Interviewer: The target is gamma-glutamylcyclotransferase from Ditrysia: MKMYEPDTFLYYSYGANLLTSRIHMHNPTAEFLSIARLDNYRLDFITYSKFWGGPTGTLVPTANAHVWGAIWRLHINDMTSLDAQKLVEVKKYYIKYVKVLTPYMGTFLCRAYIQTVNPLPRSDNDVIPIENWPSRTYKKVIILGALEHGLPNYYIEYLKKLKHNGEEAYWRAACLLKRYSENEPCQCRVPGRIPRRPLKLDMNMLRNKKVEKINILKNNIYLQ

The starting minibinder has 63 residues: MFDFKDNLQSIKNNLKYLSGKDPKQFKEFLDAARDKDFLKEVKKESPEAYKKVMKLIKKYEKK

Modelled complex:
Amino acid sequence: MKMYEPDTFLYYSYGANLLTSRIHMHNPTAEFLSIARLDNYRLDFITYSKFWGGPTGTLVPTANAHVWGAIWRLHINDMTSLDAQKLVEVKKYYIKYVKVLTPYMGTFLCRAYIQTVNPLPRSDNDVIPIENWPSRTYKKVIILGALEHGLPNYYIEYLKKLKHNGEEAYWRAACLLKRYSENEPCQCRVPGRIPRRPLKLDMNMLRNKKVEKINILKNNIYLQ
Amino acid sequence: MFDFKDNLQSIKNNLKYLSGKDPKQFKEFLDAARDKDFLKEVKKESPEAYKKVMKLIKKYEKK
Repeated sequence: MKMYEPDTFLYYSYGANLLTSRIHMHNPTAEFLSIARLDNYRLDFITYSKFWGGPTGTLVPTANAHVWGAIWRLHINDMTSLDAQKLVEVKKYYIKYVKVLTPYMGTFLCRAYIQTVNPLPRSDNDVIPIENWPSRTYKKVIILGALEHGLPNYYIEYLKKLKHNGEEAYWRAACLLKRYSENEPCQCRVPGRIPRRPLKLDMNMLRNKKVEKINILKNNIYLQ
Repeated sequence: MFDFKDNLQSIKNNLKYLSGKDPKQFKEFLDAARDKDFLKEVKKESPEAYKKVMKLIKKYEKK
């Protein structure tokens, strides 16, 4: 069957937006299409995010390396929302169109996001420096997304071996993401059940780090 | 599900949307779509799709 969404575009995610519940927070039209490999790049992390409690993902040109990710189909009206999530306006990420290879359906041209201040190319897959280690929550979200869509097992094992800085994401992010938990029904495809308001940093919440830690532990995000 | 025609639809929509809104992104997308290795894969997967992509590229290369 040939179904077209004439007002759609393709997006390649390799970080937190691998997880359906995460991408739907700001981009409710996102539809997972396929896993895909991006050749001659490696996954890295840079530029601290208060929301995540650590550096976030990026792509670094690296000969003979690769990244696995997901192709999403979104409505064109969500392009601005996706750019806003990636802070393109303030140049945290820039847009790059990448050629990604699917296992069975050929090569696709997708919109992707790379950090403007990027780690330098490394000669191989050397240890990511400690200042670039993602938060514990961010790493878990990537792994959950990878498991959700069935990225190759060798790549999931690689993700599990990544170091993290021991920090947890802002507690409201952890609460919003807990609906992926097997103990609670997924509501990502129910109209009107997707959060209408993006999570905003609440300055009063910054003063209560103890509550944030307790909520993340109760959500068991890392124990899934 | 989706197939290679989603690629064609996405290219069409990106060219249309970007050409009116963001000259830098438009040029970068057009350059990516014109990449010889990418076009070789498009032609391999669907000669019909390749012809349509080339027509779109030519249309949007004009001022």

How does it sit?

Designer: Structures and binding changes here are computed by a model, not measured. On the binder's first helix, Asn7 and Ser10 hydrogen-bond to the target's backbone. Phe29 on the second helix and Phe38 on the third flank target Leu109, on a strand. Each variant mutates the baseline, the best binder so far.

Interviewer: What do Phe4Ser, Leu18Val and Glu28Ile do together?

Designer: The variant ranks far lower. All three original residues only graze the target, and the variant cannot be placed reliably, so the cause is unclear.

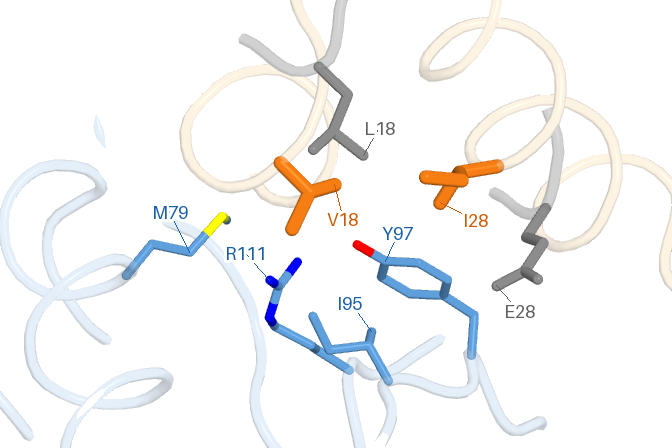
Glu28Ile and Leu18Val overlaid on the earlier pose near target Met79, Ile95 and Tyr97, with old side chains gray, new ones orange and target residues blue. Each close-up shows one of several predicted models, with close polar atoms joined by dashes; the text follows the consensus of the predictions, so the two can differ.

Interviewer: And Phe2Val, Gln9Glu and Ala33Asn?

Designer: That is predicted to bind worse. Val2 keeps the phenylalanine's partners, and position 33 stays peripheral. Glu9 loses a hydrogen bond to target Pro6's backbone and lies near target Asp7, so repulsion may contribute.

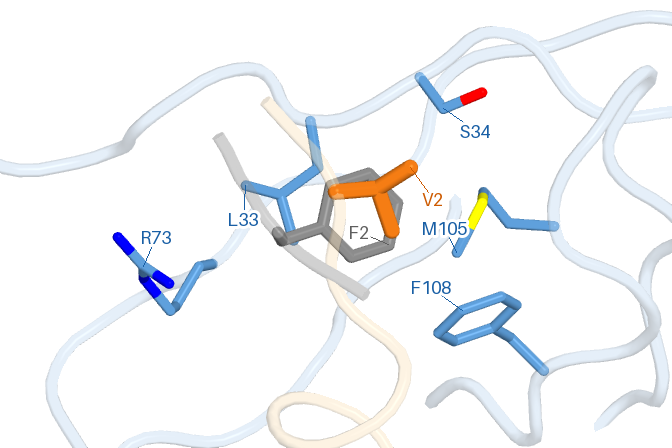
Phe2Val with target Leu33, Ser34, Met105 and Phe108.

Interviewer: What about Ala33Ser with Asp37Ser?

Designer: It scores below the baseline. Ser33 still just brushes target Leu109. Ser37 gains a hydrogen bond to target Lys99, but binder Asp35 loses its salt bridge to that lysine, possibly a poor trade.

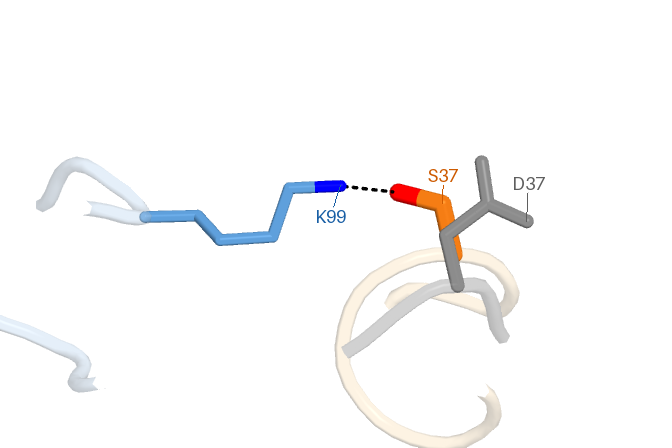
Asp37Ser with target Lys99.

Interviewer: Ile11Val alone?

Designer: The modelled interaction gets weaker. In the first helix, Ile11 just reaches target Leu109, while the shorter valine has no steady partner. The missing carbon may matter there or in the binder's own core.

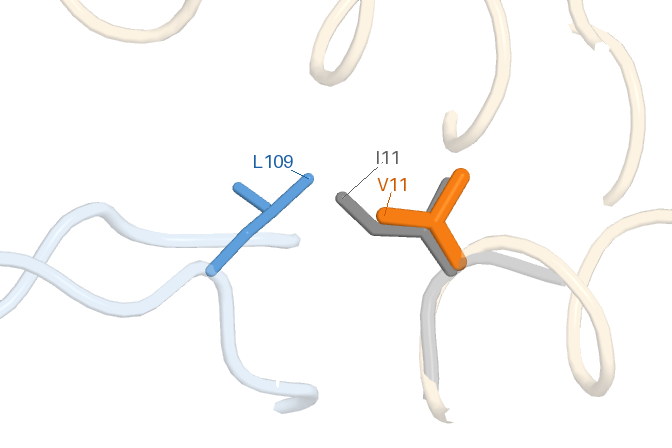
Ile11Val with target Leu109.

Interviewer: How does Leu18Phe fare?

Designer: It ranks lower. Leucine skims target Met79 and Tyr97, whereas the ring rests against Met79. The contacts don't explain the loss.

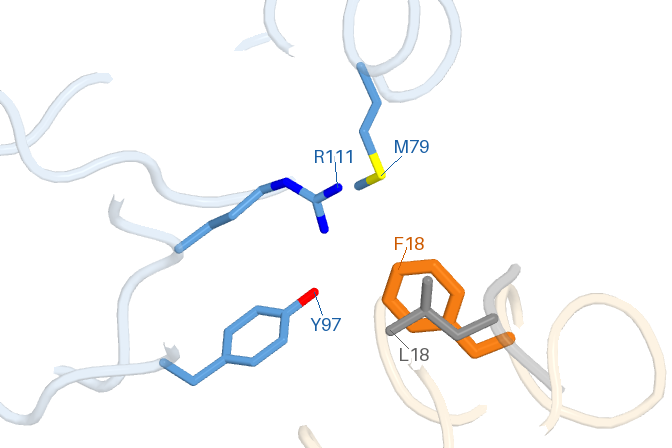
Leu18Phe with target Met79, Tyr97 and Arg111.

Interviewer: Lys5Trp with Phe38Gln?

Designer: Predicted binding is much worse. Neither residue at position 5 engages the target steadily. Phe38 lies against target Lys99, Thr107, Phe108 and Leu109, which glutamine hardly engages. Losing that greasy surface is the likelier cause.

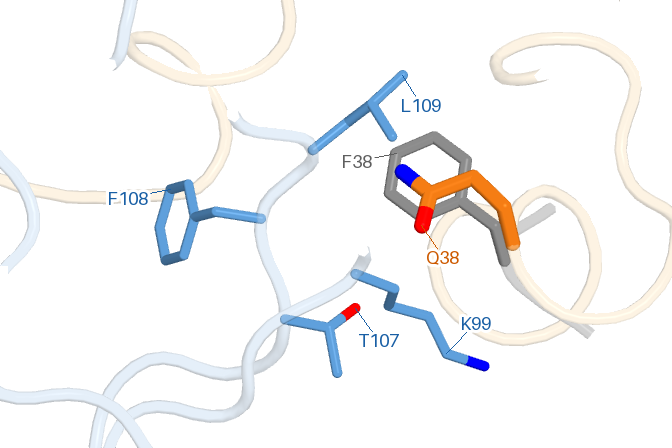
Phe38Gln with target Lys99, Thr107, Phe108 and Leu109.

Interviewer: Take Lys5Arg, Asn14Leu and Phe29His.

Designer: They score far below the baseline, and the pose shifts. Arg5 stays uninvolved and Leu14 settles against target Tyr97. His29 exchanges snug contact with target Tyr97 and Leu109 for Ile95 and hydrogen bonds to Asp83 and Arg111. Those bonds may be poor substitutes for hydrophobic burial.

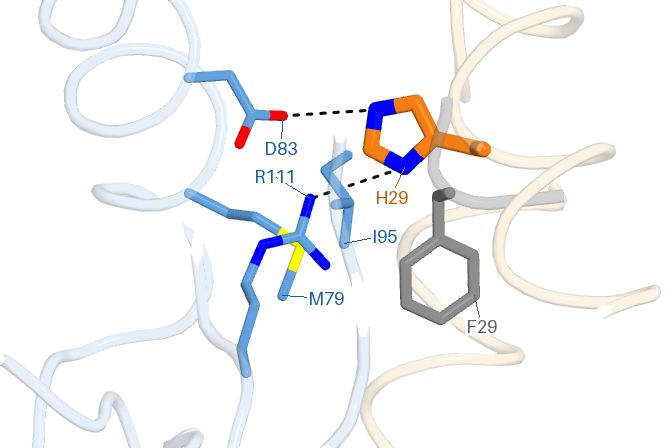
Phe29His, with the old binder overlaid on the new pose, near target Asp83, Ile95 and Arg111.

Interviewer: And Ser10Trp with Phe29Leu?

Designer: The ranking is about level, so the baseline stays. In a shifted pose, Trp10 gives up serine's bond to target Leu10's backbone, bonds to Thr8 and spreads across Met3, Tyr4, Leu33, Arg73 and Phe108. Leu29 keeps target Tyr97 but loses Leu109. Gains and losses may cancel.

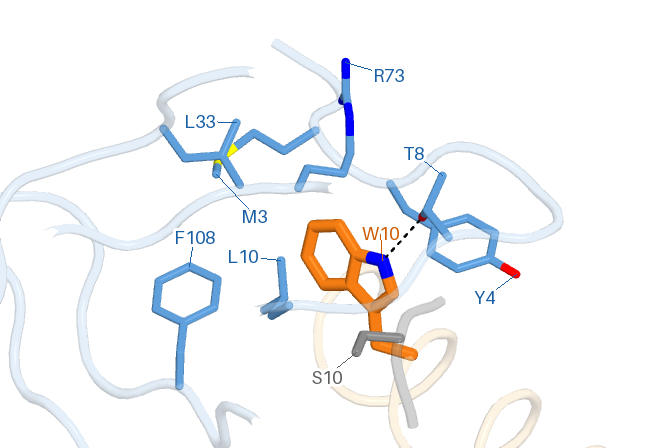
Ser10Trp with target Met3, Tyr4, Thr8, Leu10, Leu33, Arg73 and Phe108.

Interviewer: What happens with Lys5Ala and Asn7Asp?

Designer: The modelled interaction weakens sharply. Position 5 again has no steady partner. Binder Asp7 still touches target Phe108 but loses asparagine's hydrogen bonds to the backbone of Thr107 and Leu109. An amide can both donate and accept, while a carboxylate only accepts, which probably matters here.

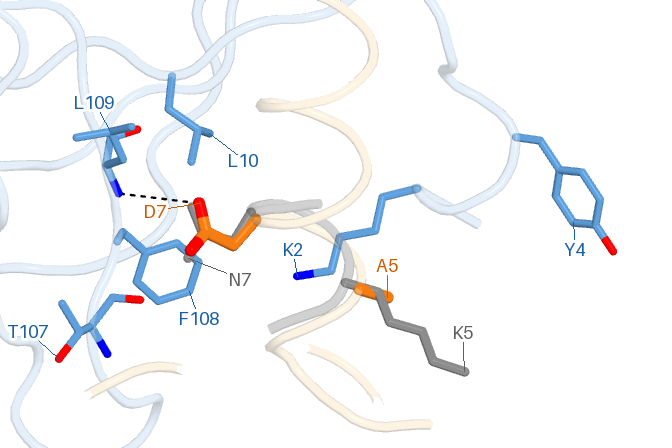
Asn7Asp and Lys5Ala with target residues including Thr107, Phe108 and Leu109.

Interviewer: Phe29Arg by itself?

Designer: It ranks much lower, with no dependable placement. Phenylalanine covers target Tyr97 and Leu109, and a charged group likely suits that hydrophobic patch poorly.

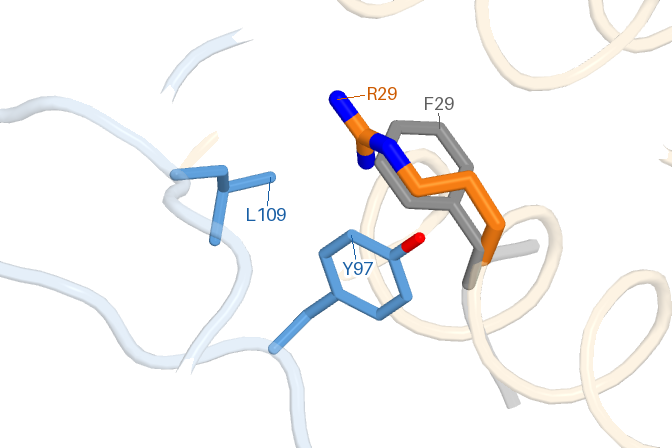
Phe29Arg with target Tyr97 and Leu109.

Interviewer: How about Asp3Phe with Lys21Asn?

Designer: This is predicted to bind better and becomes the baseline. Loop position 3 goes from brushing target Phe108 to brushing Thr107, and position 21 stays off the interface. Binder Glu45 gains hydrogen bonds to target Thr107, while binder Phe2 loses contacts. Neither mutation clearly accounts for the gain.

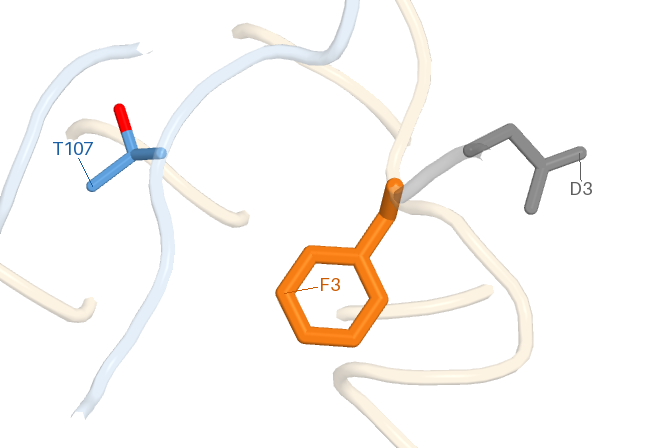
Asp3Phe, with the old binder overlaid on the new pose, near target Thr107.

Interviewer: Ser10Lys and Glu28Pro?

Designer: The pair scores well below the new baseline. Lys10 swaps the bond to target Leu10's backbone for one to Thr8 and approaches the like-charged Arg73. Pro28 loosens contact with target Tyr97 and may distort the second helix. Either could be responsible.

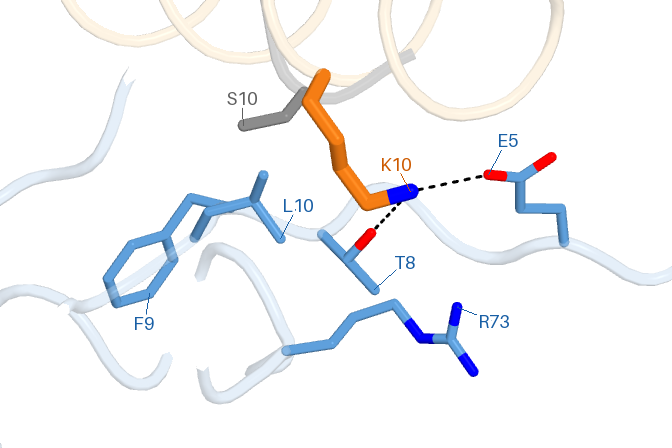
Ser10Lys with target Thr8, Phe9, Leu10 and Arg73.

Interviewer: And Phe2Lys with Ser10Val?

Designer: That variant ranks far lower. Lys2 loses a faint contact with target Met105. Val10 still touches target Leu10 but has no hydroxyl to bond to its backbone. Binder Asn7 also loses its bond to target Leu109, so weakened backbone recognition is a plausible cause.

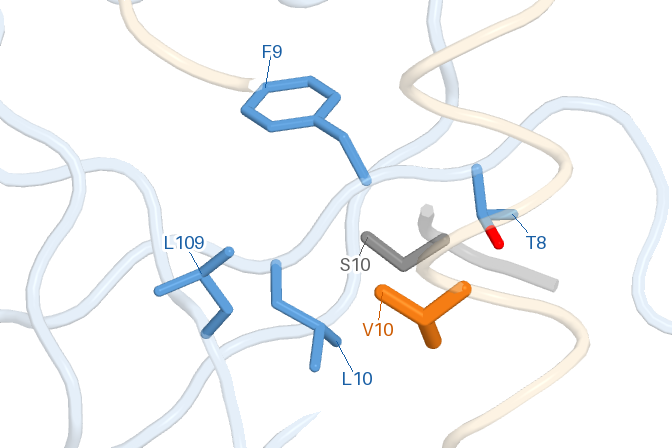
Ser10Val with target Thr8, Phe9, Leu10 and Leu109.

Interviewer: What of Asn13Phe, Lys16Arg and Phe29Ala?

Designer: The modelled interaction gets much weaker, although Arg16 gains a salt bridge to target Asp7. Phe13 reaches target Ile76 but drops the bond to Thr8's backbone, and Ala29 keeps target Tyr97 but loses Leu109. Both losses could contribute.

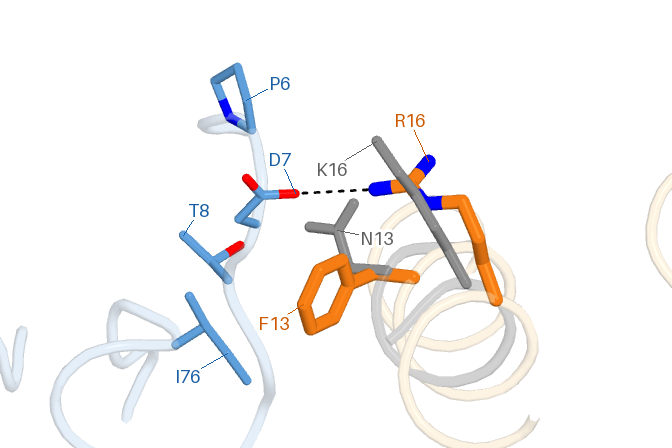
Asn13Phe and Lys16Arg with target Pro6, Asp7, Thr8 and Ile76.

Interviewer: Gln9Asn alone?

Designer: It scores above the baseline and is carried forward. In this baseline, Gln9 only skims target Thr8, whereas asparagine hydrogen-bonds to it. The shorter amide may seat the first helix better, since binder Ser10 also gains contact with target Phe9.

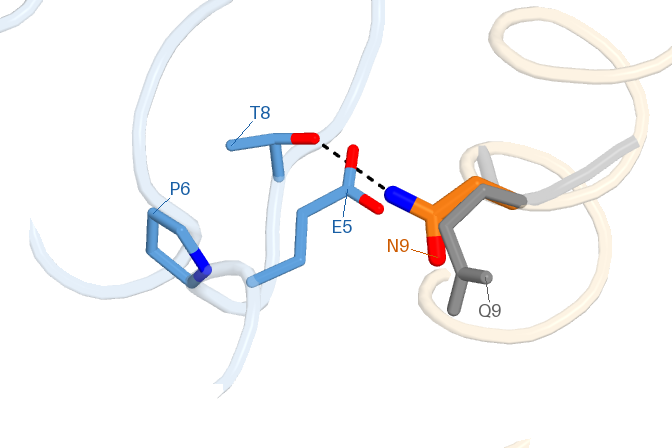
Gln9Asn with target Glu5, Pro6 and Thr8.

Interviewer: What do Phe3Gly, Asn7Gln and Asn13Ser do?

Designer: Together they rank higher and become the baseline. Gln7 preserves the backbone bonds to target Thr107 and Leu109, and Ser13 the one to Thr8. Gly3 largely lets go of target Phe108, which binder Phe38 now contacts. Binder Asn9 and Glu45 lose hydrogen bonds, so the gain has no obvious single source.

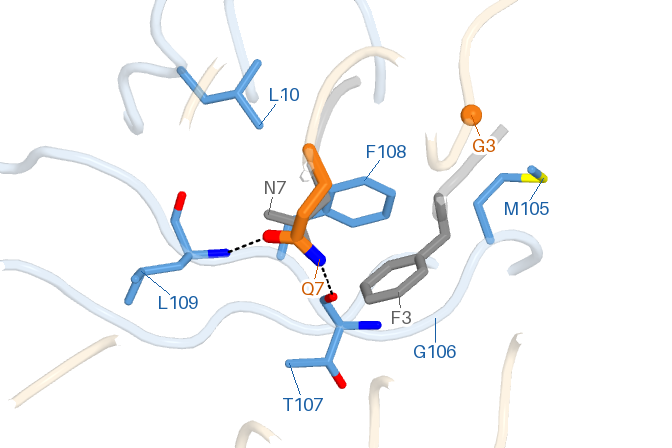
Asn7Gln and Phe3Gly with target Met105, Thr107, Phe108 and Leu109.

Interviewer: Then Gln7Asp, Tyr17Trp and Glu41Ile?

Designer: They are predicted to bind far worse. Trp17 keeps target Ile76 and Met79, and Ile41 keeps target Thr107. Aspartate at binder position 7 again forfeits the backbone bonds, making it the main suspect, though it is never tested alone.

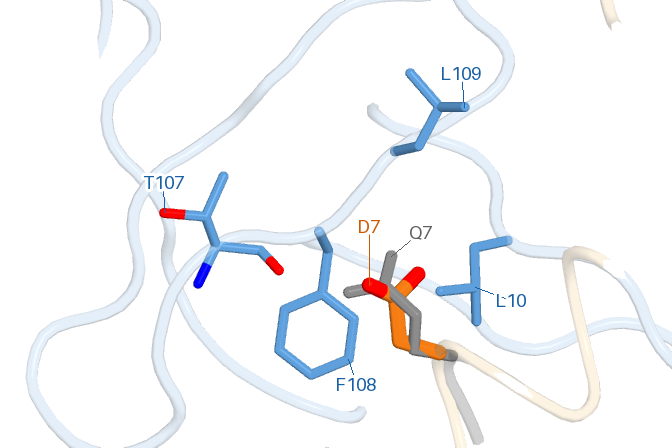
Gln7Asp with target Leu10, Thr107, Phe108 and Leu109.

Interviewer: And Asp6Lys?

Designer: Predicted binding is essentially unchanged, and the baseline stands. Lysine loses the salt bridge to target Arg73 but lies against it and Leu33, while binder Asn9 gains hydrogen bonds to target Pro6 and Thr8. The bridge seems dispensable, or its loss is offset.

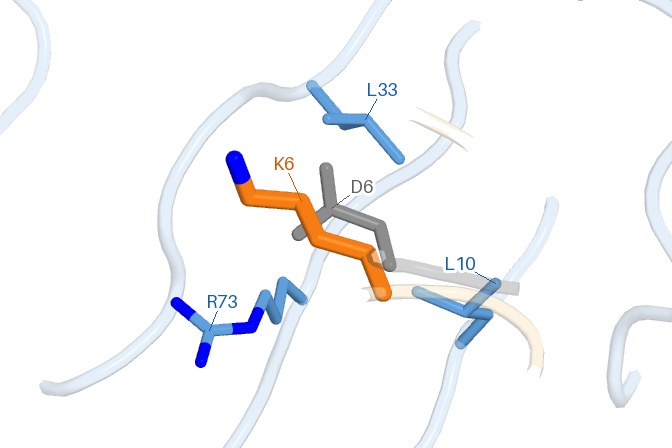
Asp6Lys with target Leu10, Leu33 and Arg73.

Interviewer: Which design is best overall?

Designer: The one carrying Asp3Gly, Asn7Gln, Gln9Asn, Asn13Ser and Lys21Asn. It ranks far above the start, with a confidently predicted interface: MFGFKDQLNSIKSNLKYLSGNDPKQFKEFLDAARDKDFLKEVKKESPEAYKKVMKLIKKYEKK

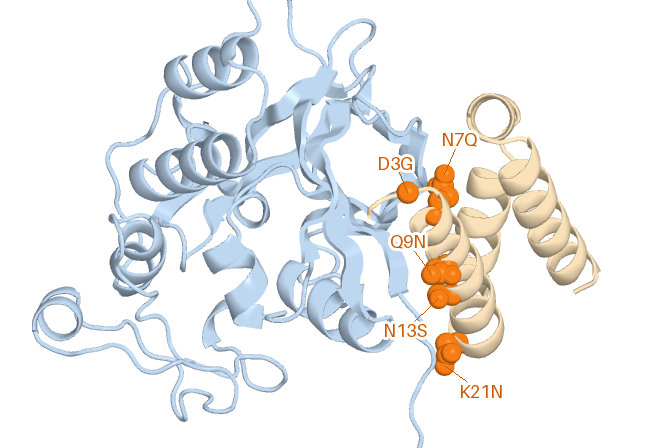
The final complex, target pale blue and binder pale orange, with side chains that differ from the start as orange spheres.

Interviewer: So what does this target want from a binder?

Designer: The predictions favor neutral polar side chains that hydrogen-bond to its backbone. That means an amide at binder position 7 for target Thr107 and Leu109, serine at 10 for target Leu10, and serine or asparagine at 13 for target Thr8. Asparagine is preferred at 9, and tryptophan at 10 is tolerated alongside Leu29 in a shifted pose.

They also favor hydrophobic cover, with binder Phe29 over target Tyr97 and Leu109, and binder Phe38 over target Phe108 and Leu109. Binder Ile11 and Leu18 are worth keeping despite their light contacts.

They disfavor arginine at 29 and, on evidence from combined mutations, aspartate at 7, glutamate at 9, lysine or valine at 10, histidine or alanine at 29, and glutamine at 38.